# Nanobody mutations against a viral macro domain

The target is the macro domain of polyprotein P1234 from Venezuelan equine encephalitis virus.

Target sequence: APSYHVVRGDIATATEGVIINAANSKGQPGGGVCGALYKKFPESFDLQPIEVGKARLVKGAAKHIIHAVGPNFNKVSEVEGDKQLAEAYESIAKIVNDNNYKSVAIPLLSTGIFSGNKDRLTQSLNHLLTALDTTDADVAIYCRDKKWEMTLKEAVARRE

Starting nanobody, numbered sequentially along the chain: QVQLVESGGGLVQAGGSLRLSCAASGSTFNIQQMGWYRQAPGKQRELVAAIFSDGSTFYGDFVKGRFTISRGNAKNTVYLQMNSLSVEDTAVYYCAAVKRLTEYTVEIYWGQGTQVTVSS

A model of the two together, with the target as the first chain:
Amino acid sequence: APSYHVVRGDIATATEGVIINAANSKGQPGGGVCGALYKKFPESFDLQPIEVGKARLVKGAAKHIIHAVGPNFNKVSEVEGDKQLAEAYESIAKIVNDNNYKSVAIPLLSTGIFSGNKDRLTQSLNHLLTALDTTDADVAIYCRDKKWEMTLKEAVARRE
Amino acid sequence: QVQLVESGGGLVQAGGSLRLSCAASGSTFNIQQMGWYRQAPGKQRELVAAIFSDGSTFYGDFVKGRFTISRGNAKNTVYLQMNSLSVEDTAVYYCAAVKRLTEYTVEIYWGQGTQVTVSS
Repeated sequence: APSYHVVRGDIATATEGVIINAANSKGQPGGGVCGALYKKFPESFDLQPIEVGKARLVKGAAKHIIHAVGPNFNKVSEVEGDKQLAEAYESIAKIVNDNNYKSVAIPLLSTGIFSGNKDRLTQSLNHLLTALDTTDADVAIYCRDKKWEMTLKEAVARRE
Repeated sequence: QVQLVESGGGLVQAGGSLRLSCAASGSTFNIQQMGWYRQAPGKQRELVAAIFSDGSTFYGDFVKGRFTISRGNAKNTVYLQMNSLSVEDTAVYYCAAVKRLTEYTVEIYWGQGTQVTVSS
């Protein structure tokens, strides 16, 4: 069975067996989580395109990173985006299970510049939990915002 | 295990040309692409060029037609022809081989890097 806990901090400092990158579909370095991970672990980026809703594990010398592309809600409908967000988390879970990772550091996908200027914490978390409930990993959910940390901890505690 | 041996780096005047070479050996089964990356001091590593097993190519935006990646007659050898070099091209250039392990997983093997220095 999986376990979940919340960490407020820079995901690039994570020590879990695999780190999830909030990637863009062009596979290029971006802002936010992607930028922080690229700066620290450039050897874990193959810099190739990834379809929205899909993910690719890159086993770099220093770190294993799963690059997952959530929808850009500035560009897609709510219905299509919701489907793509679920697909992205499902892609992550499949890779985690196929590679038997026992610990995962993961951000909330589509909650930053892809959010369409809406608070997507609950939406993204629900899809994350649905997908990663199929794993046996210890899951560290990373955020930078103190208000988000409090909300995430309450949501995770309600499931316990 | 994949080993990558690079050659061709060095010092060149601005406007000049260099050709980098990279040969892969070892367990080269399932290499789906080879390519070149570069990293200048204080800068992030960036993709320069890639060539896939089907012969298609991909170039970073900064290349702007100045560089050409090609496959040699020798097995698992790739070249990077770099023309119209400028001081901004000064960097360590790394050969990389991407081996596909599964539909969703790749492993990247890296060479030791070769220094390219462009003087004004």

All structures and binding effects here are computed rather than measured.

## CDR1 and the target loop around D46

Problem 1. Is predicted binding gained or reduced with Q to R at binder position 33?

Solution. Probably reduced. In CDR1, Q33 only grazes target Q48, whereas arginine lies against target D46 and hydrogen-bonds to the backbone of F45 and D46. These added contacts do not explain the result. The starting design stays.

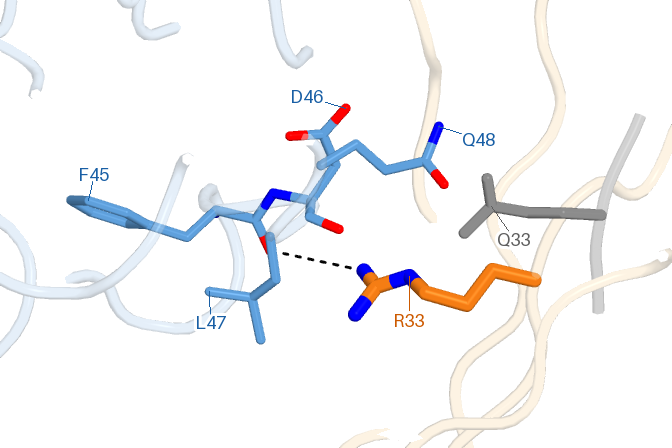
Q to R at position 33, with the old side chain in gray, the new in orange, and target F45, D46, L47 and Q48 in blue. Dashes in these pictures mark polar contacts in a single prediction; some don't hold up in repeat predictions, and the text doesn't count them.

## CDR3 along the target strand

Problem 2. With T to V at position 105 and V to R at position 106, is the nanobody predicted to bind worse than the best design so far?

Solution. No, it is about equivalent. Both residues sit in CDR3. Position 105 still rests on target L57 and K59, and position 106 keeps its backbone hydrogen bonds to them. The arginine forms a salt bridge with target D46 but approaches the positive R56, so attraction and repulsion may offset each other. Neither mutation is kept.

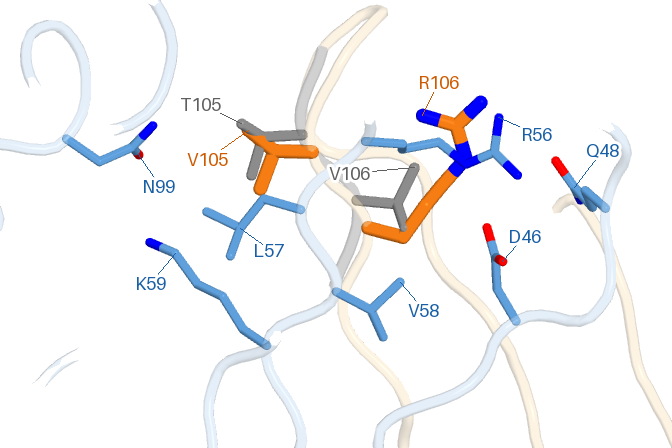
T to V at position 105 and V to R at position 106, near target D46, R56, L57 and K59.

Problem 3. Does V to R at position 106 alone make a tighter or a looser predicted binder?

Solution. Looser. The original valine sits against target V58, while this variant cannot be placed reliably. Comparison with step 2 suggests that valine at binder position 105 makes up for the arginine's cost. The starting design stays.

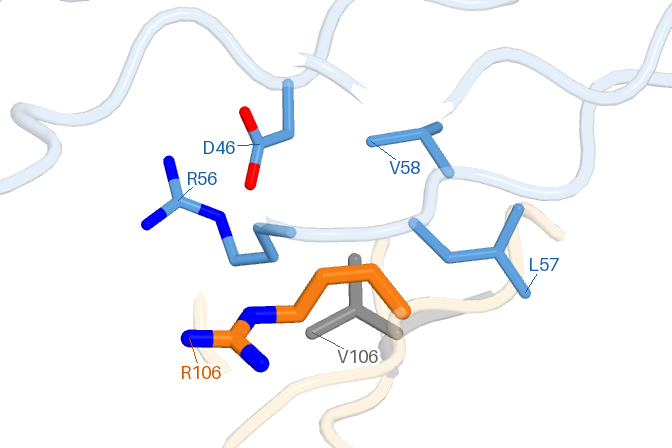
V to R at position 106, with target D46, R56, L57 and V58.

Problem 4. In modelled binding, is V to Y at position 106 an improvement or a regression?

Solution. A large regression, and the mutation is dropped. No dependable complex emerges, so the new contacts are unknown. A rigid aromatic ring may fit poorly beside target V58, where the two backbones pair.

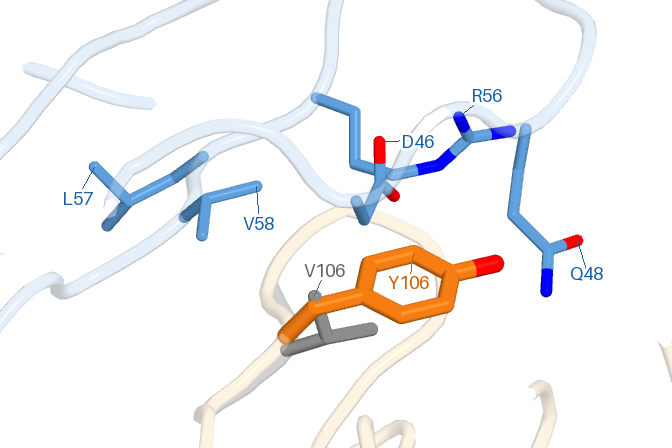
V to Y at position 106, with target D46, Q48, R56 and V58.

Problem 5. Does V to Y at position 106 with I to M at position 108 enhance predicted affinity?

Solution. No, it is greatly diminished. Both original CDR3 side chains touch target V58, and the variant has no trustworthy binding geometry. Methionine does not rescue the tyrosine, though its own effect is unclear. Neither mutation is kept.

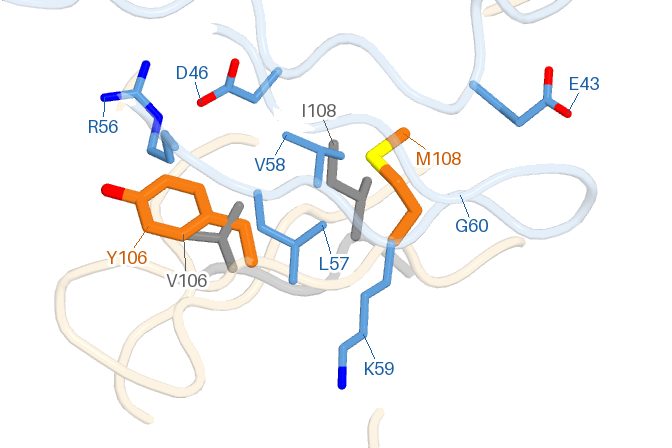
V to Y at position 106 and I to M at position 108, near target E43, D46, V58 and K59.

Problem 6. Is computed binding gained or reduced with T to V at position 105 and V to N at position 106?

Solution. Neither; it is essentially unchanged. Asparagine keeps the backbone bonds to target L57 and K59, and trades nonpolar contact with V58 for a hydrogen bond to D46. The trade may be even, or binder V105 may mask a loss. The starting design stays.

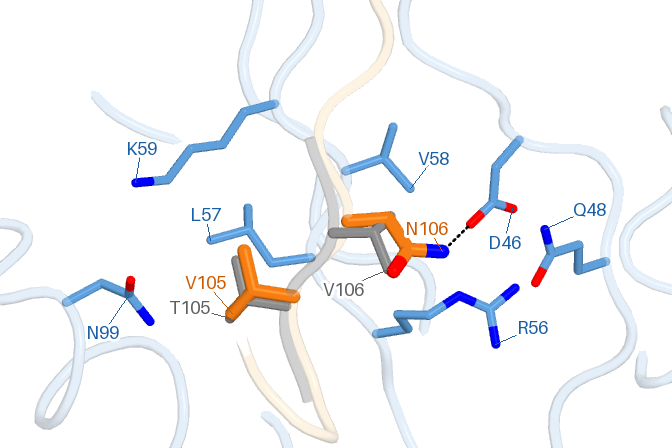
T to V at position 105 and V to N at position 106, near target D46, L57, V58 and K59.

## The CDRs across the target loop and strand

Problem 7. With Q to R at position 33 and T to V at position 105, is predicted binding worse than in the best design so far?

Solution. No, it is better, and both mutations carry forward. Binder R33 exchanges a faint contact with target Q48 for packing and a backbone hydrogen bond at D46. Only binder V105 separates this variant from step 1, which points to the valine as helpful. It touches target L57 and K59 just as threonine does, but a methyl in place of a hydroxyl plausibly suits their hydrocarbon surfaces better.

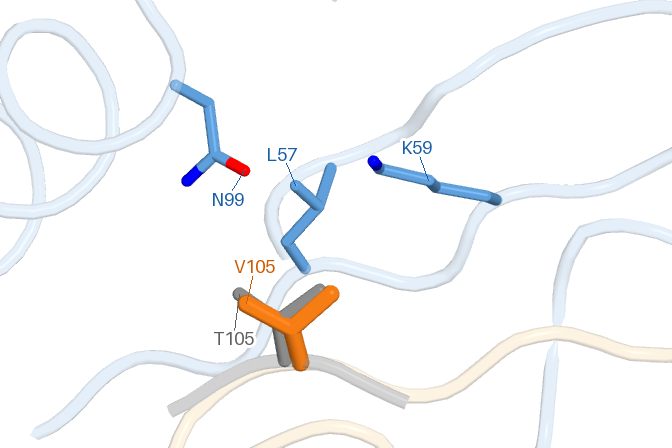
T to V at position 105, with target L57, K59 and N99.

Problem 8. Relative to the best design so far, is R to N at position 33 expected to make binding tighter or looser?

Solution. Neither; predicted affinity is about the same. Asparagine loses the contacts with target D46 and finds no lasting partner. This suggests that the arginine contributes little, although small rearrangements elsewhere could compensate. Binder R33 stays.

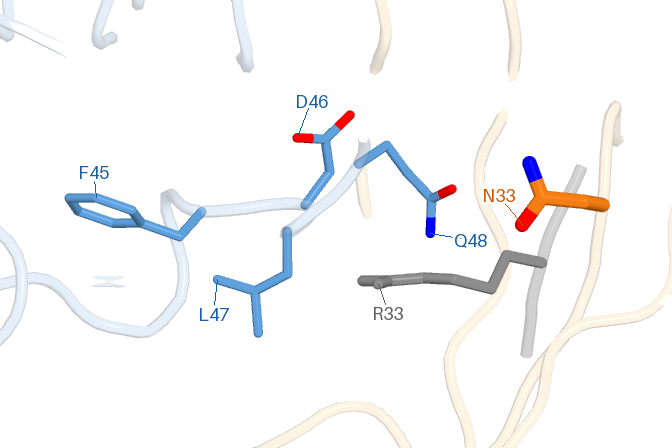
R to N at position 33, with target F45, D46, L47 and Q48.

Problem 9. Is R to F at position 33 with I to F at position 108 an improvement or a regression in predicted binding?

Solution. A large regression, so neither is kept. In the best design so far, both residues touch target D46, and binder I108 also meets target V58 and pairs with the K59 backbone. The variant has no reliable placement. The rings may crowd this surface, but neither can be blamed individually.

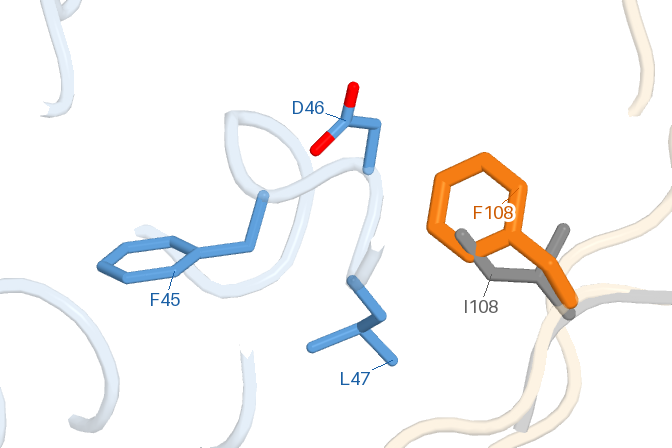
I to F at position 108, with the old binder laid onto the new pose near target F45, D46 and L47.

Problem 10. Does F to Q at position 58 with I to D at position 108 enhance computed affinity?

Solution. No, it falls sharply, and both are dropped. Binder F58, in CDR2, has no consistent target contact at this stage, whereas I108 lies against target V58 and D46. Aspartate would put a negative charge near an acidic loop, a plausible cost. However, the bound structure is uncertain and the mutations are not tested separately.

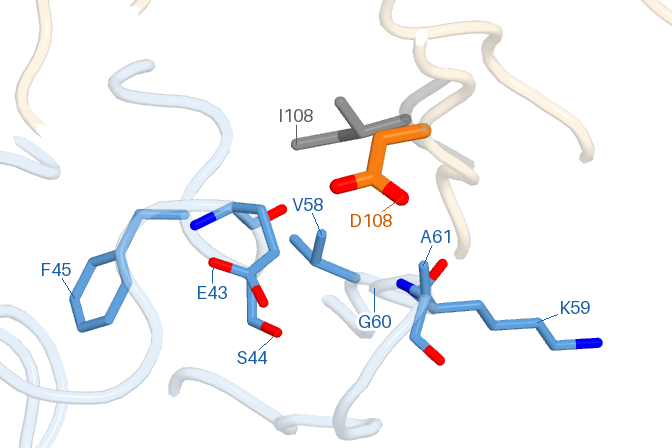
I to D at position 108, with target E43, F45, V58 and K59.

## CDR3 from the target helix to the loop

Problem 11. Is predicted binding gained or reduced with Y to D at position 104?

Solution. Gained, and the mutation carries forward. This CDR3 tyrosine leans on K94 and I95 in a target helix. Aspartate keeps the I95 contact and the backbone bond to target L57, while forming a salt bridge with K94. That charge pairing is the likely benefit.

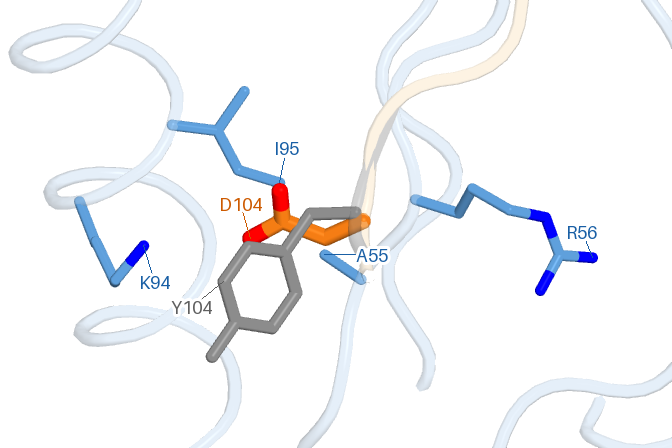
Y to D at position 104, with target A55, R56, K94 and I95.

Problem 12. With V to L at position 98 and V to R at position 106, is modelled binding worse than in the best design so far?

Solution. No, it is far better, and both carry forward. In CDR3, V98 makes no persistent contact, but the longer leucine reaches target D46. Binder R106 keeps valine's backbone bonds and contact with target V58, and lies against target R56 despite their like charges.

The nanobody also shifts. Its framework Y37 meets target P42 and E43, and its R33 bonds to the target F45 backbone, while its R45 and W110 give up some contacts. Since R106 brings no gain in steps 2 and 3, leucine or the shifted fit may be responsible, but no variant isolates L98.

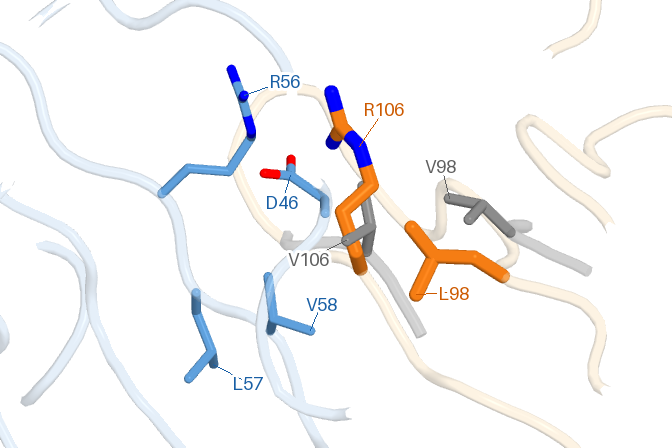
V to L at position 98 and V to R at position 106, near target D46, R56, L57 and V58.

## CDR2 and CDR3 against the target loops

Problem 13. Does F to V at position 58 give a tighter or a looser predicted binder?

Solution. Neither; it roughly matches the best design so far. Binder F58 now touches target L47, and valine does too, so the ring appears dispensable. Binder Y37 loses its contact with target P42 at no evident cost. F58 stays.

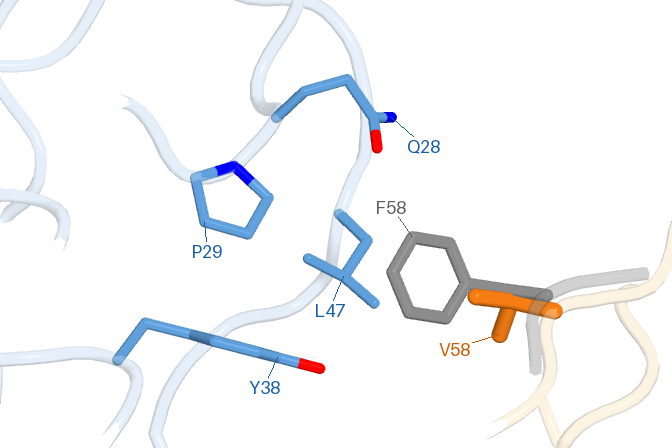
F to V at position 58, with target Q28, P29, Y38 and L47.

Problem 14. For predicted binding, is I to Y at position 108 an improvement or a regression?

Solution. A large regression. Isoleucine now nestles against target E43 and G60 and pairs with the K59 backbone. Tyrosine touches target E43 and V58 and bonds to the F45 backbone, but loses the K59 pairing. Binder Y37 and E107 also lose contacts, suggesting that the bulky ring disturbs the surrounding fit. Binder I108 stays.

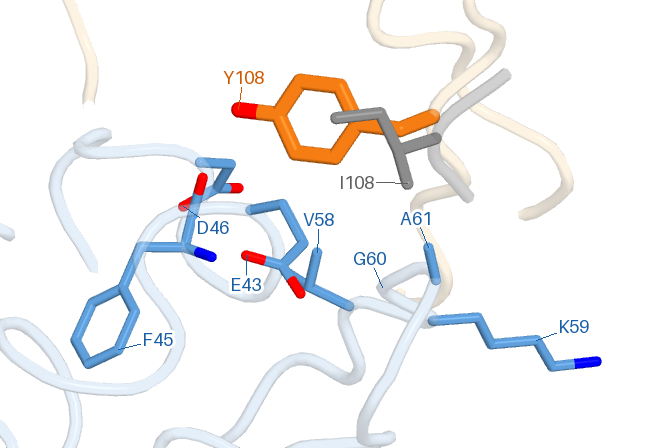
I to Y at position 108, with target E43, F45, V58, K59 and G60.

## The whole interface

The best design overall comes from step 12 and is predicted to bind far better than the start. It carries R33, L98, D104, V105 and R106.

Final sequence: QVQLVESGGGLVQAGGSLRLSCAASGSTFNIQRMGWYRQAPGKQRELVAAIFSDGSTFYGDFVKGRFTISRGNAKNTVYLQMNSLSVEDTAVYYCAALKRLTEDVREIYWGQGTQVTVSS

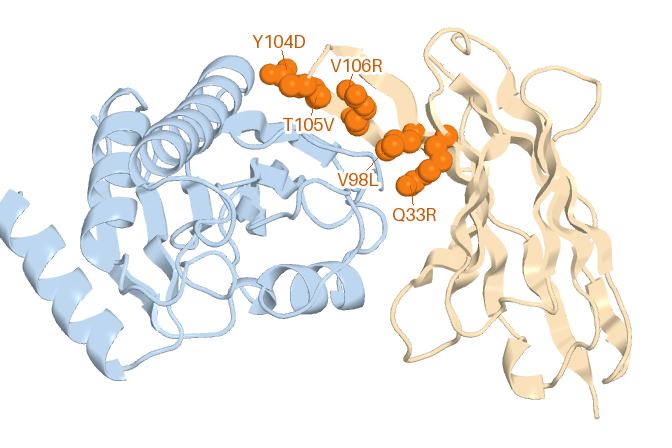
The final complex, with the target in pale blue, the binder in pale orange and side chains that differ from the start as orange spheres.

The predictions favor a CDR3 whose backbone pairs with target L57 and K59 through binder positions 104, 106 and 108. Along it, they favor an acidic residue at 104 facing target K94, a small nonpolar one at 105, and isoleucine at 108. Leucine at 98 and arginine at 106 are favored together, although that arginine alone weakens predicted binding in the starting design. Binder positions 33 and 58 appear more tolerant, accepting asparagine and valine respectively.

The predictions most clearly disfavor tyrosine at binder position 106 or 108. Phenylalanine and aspartate at 108 are also suspect, though seen only in paired mutations. Overall, they favor side chains that complement the nearby target surface while leaving the backbone pairing intact.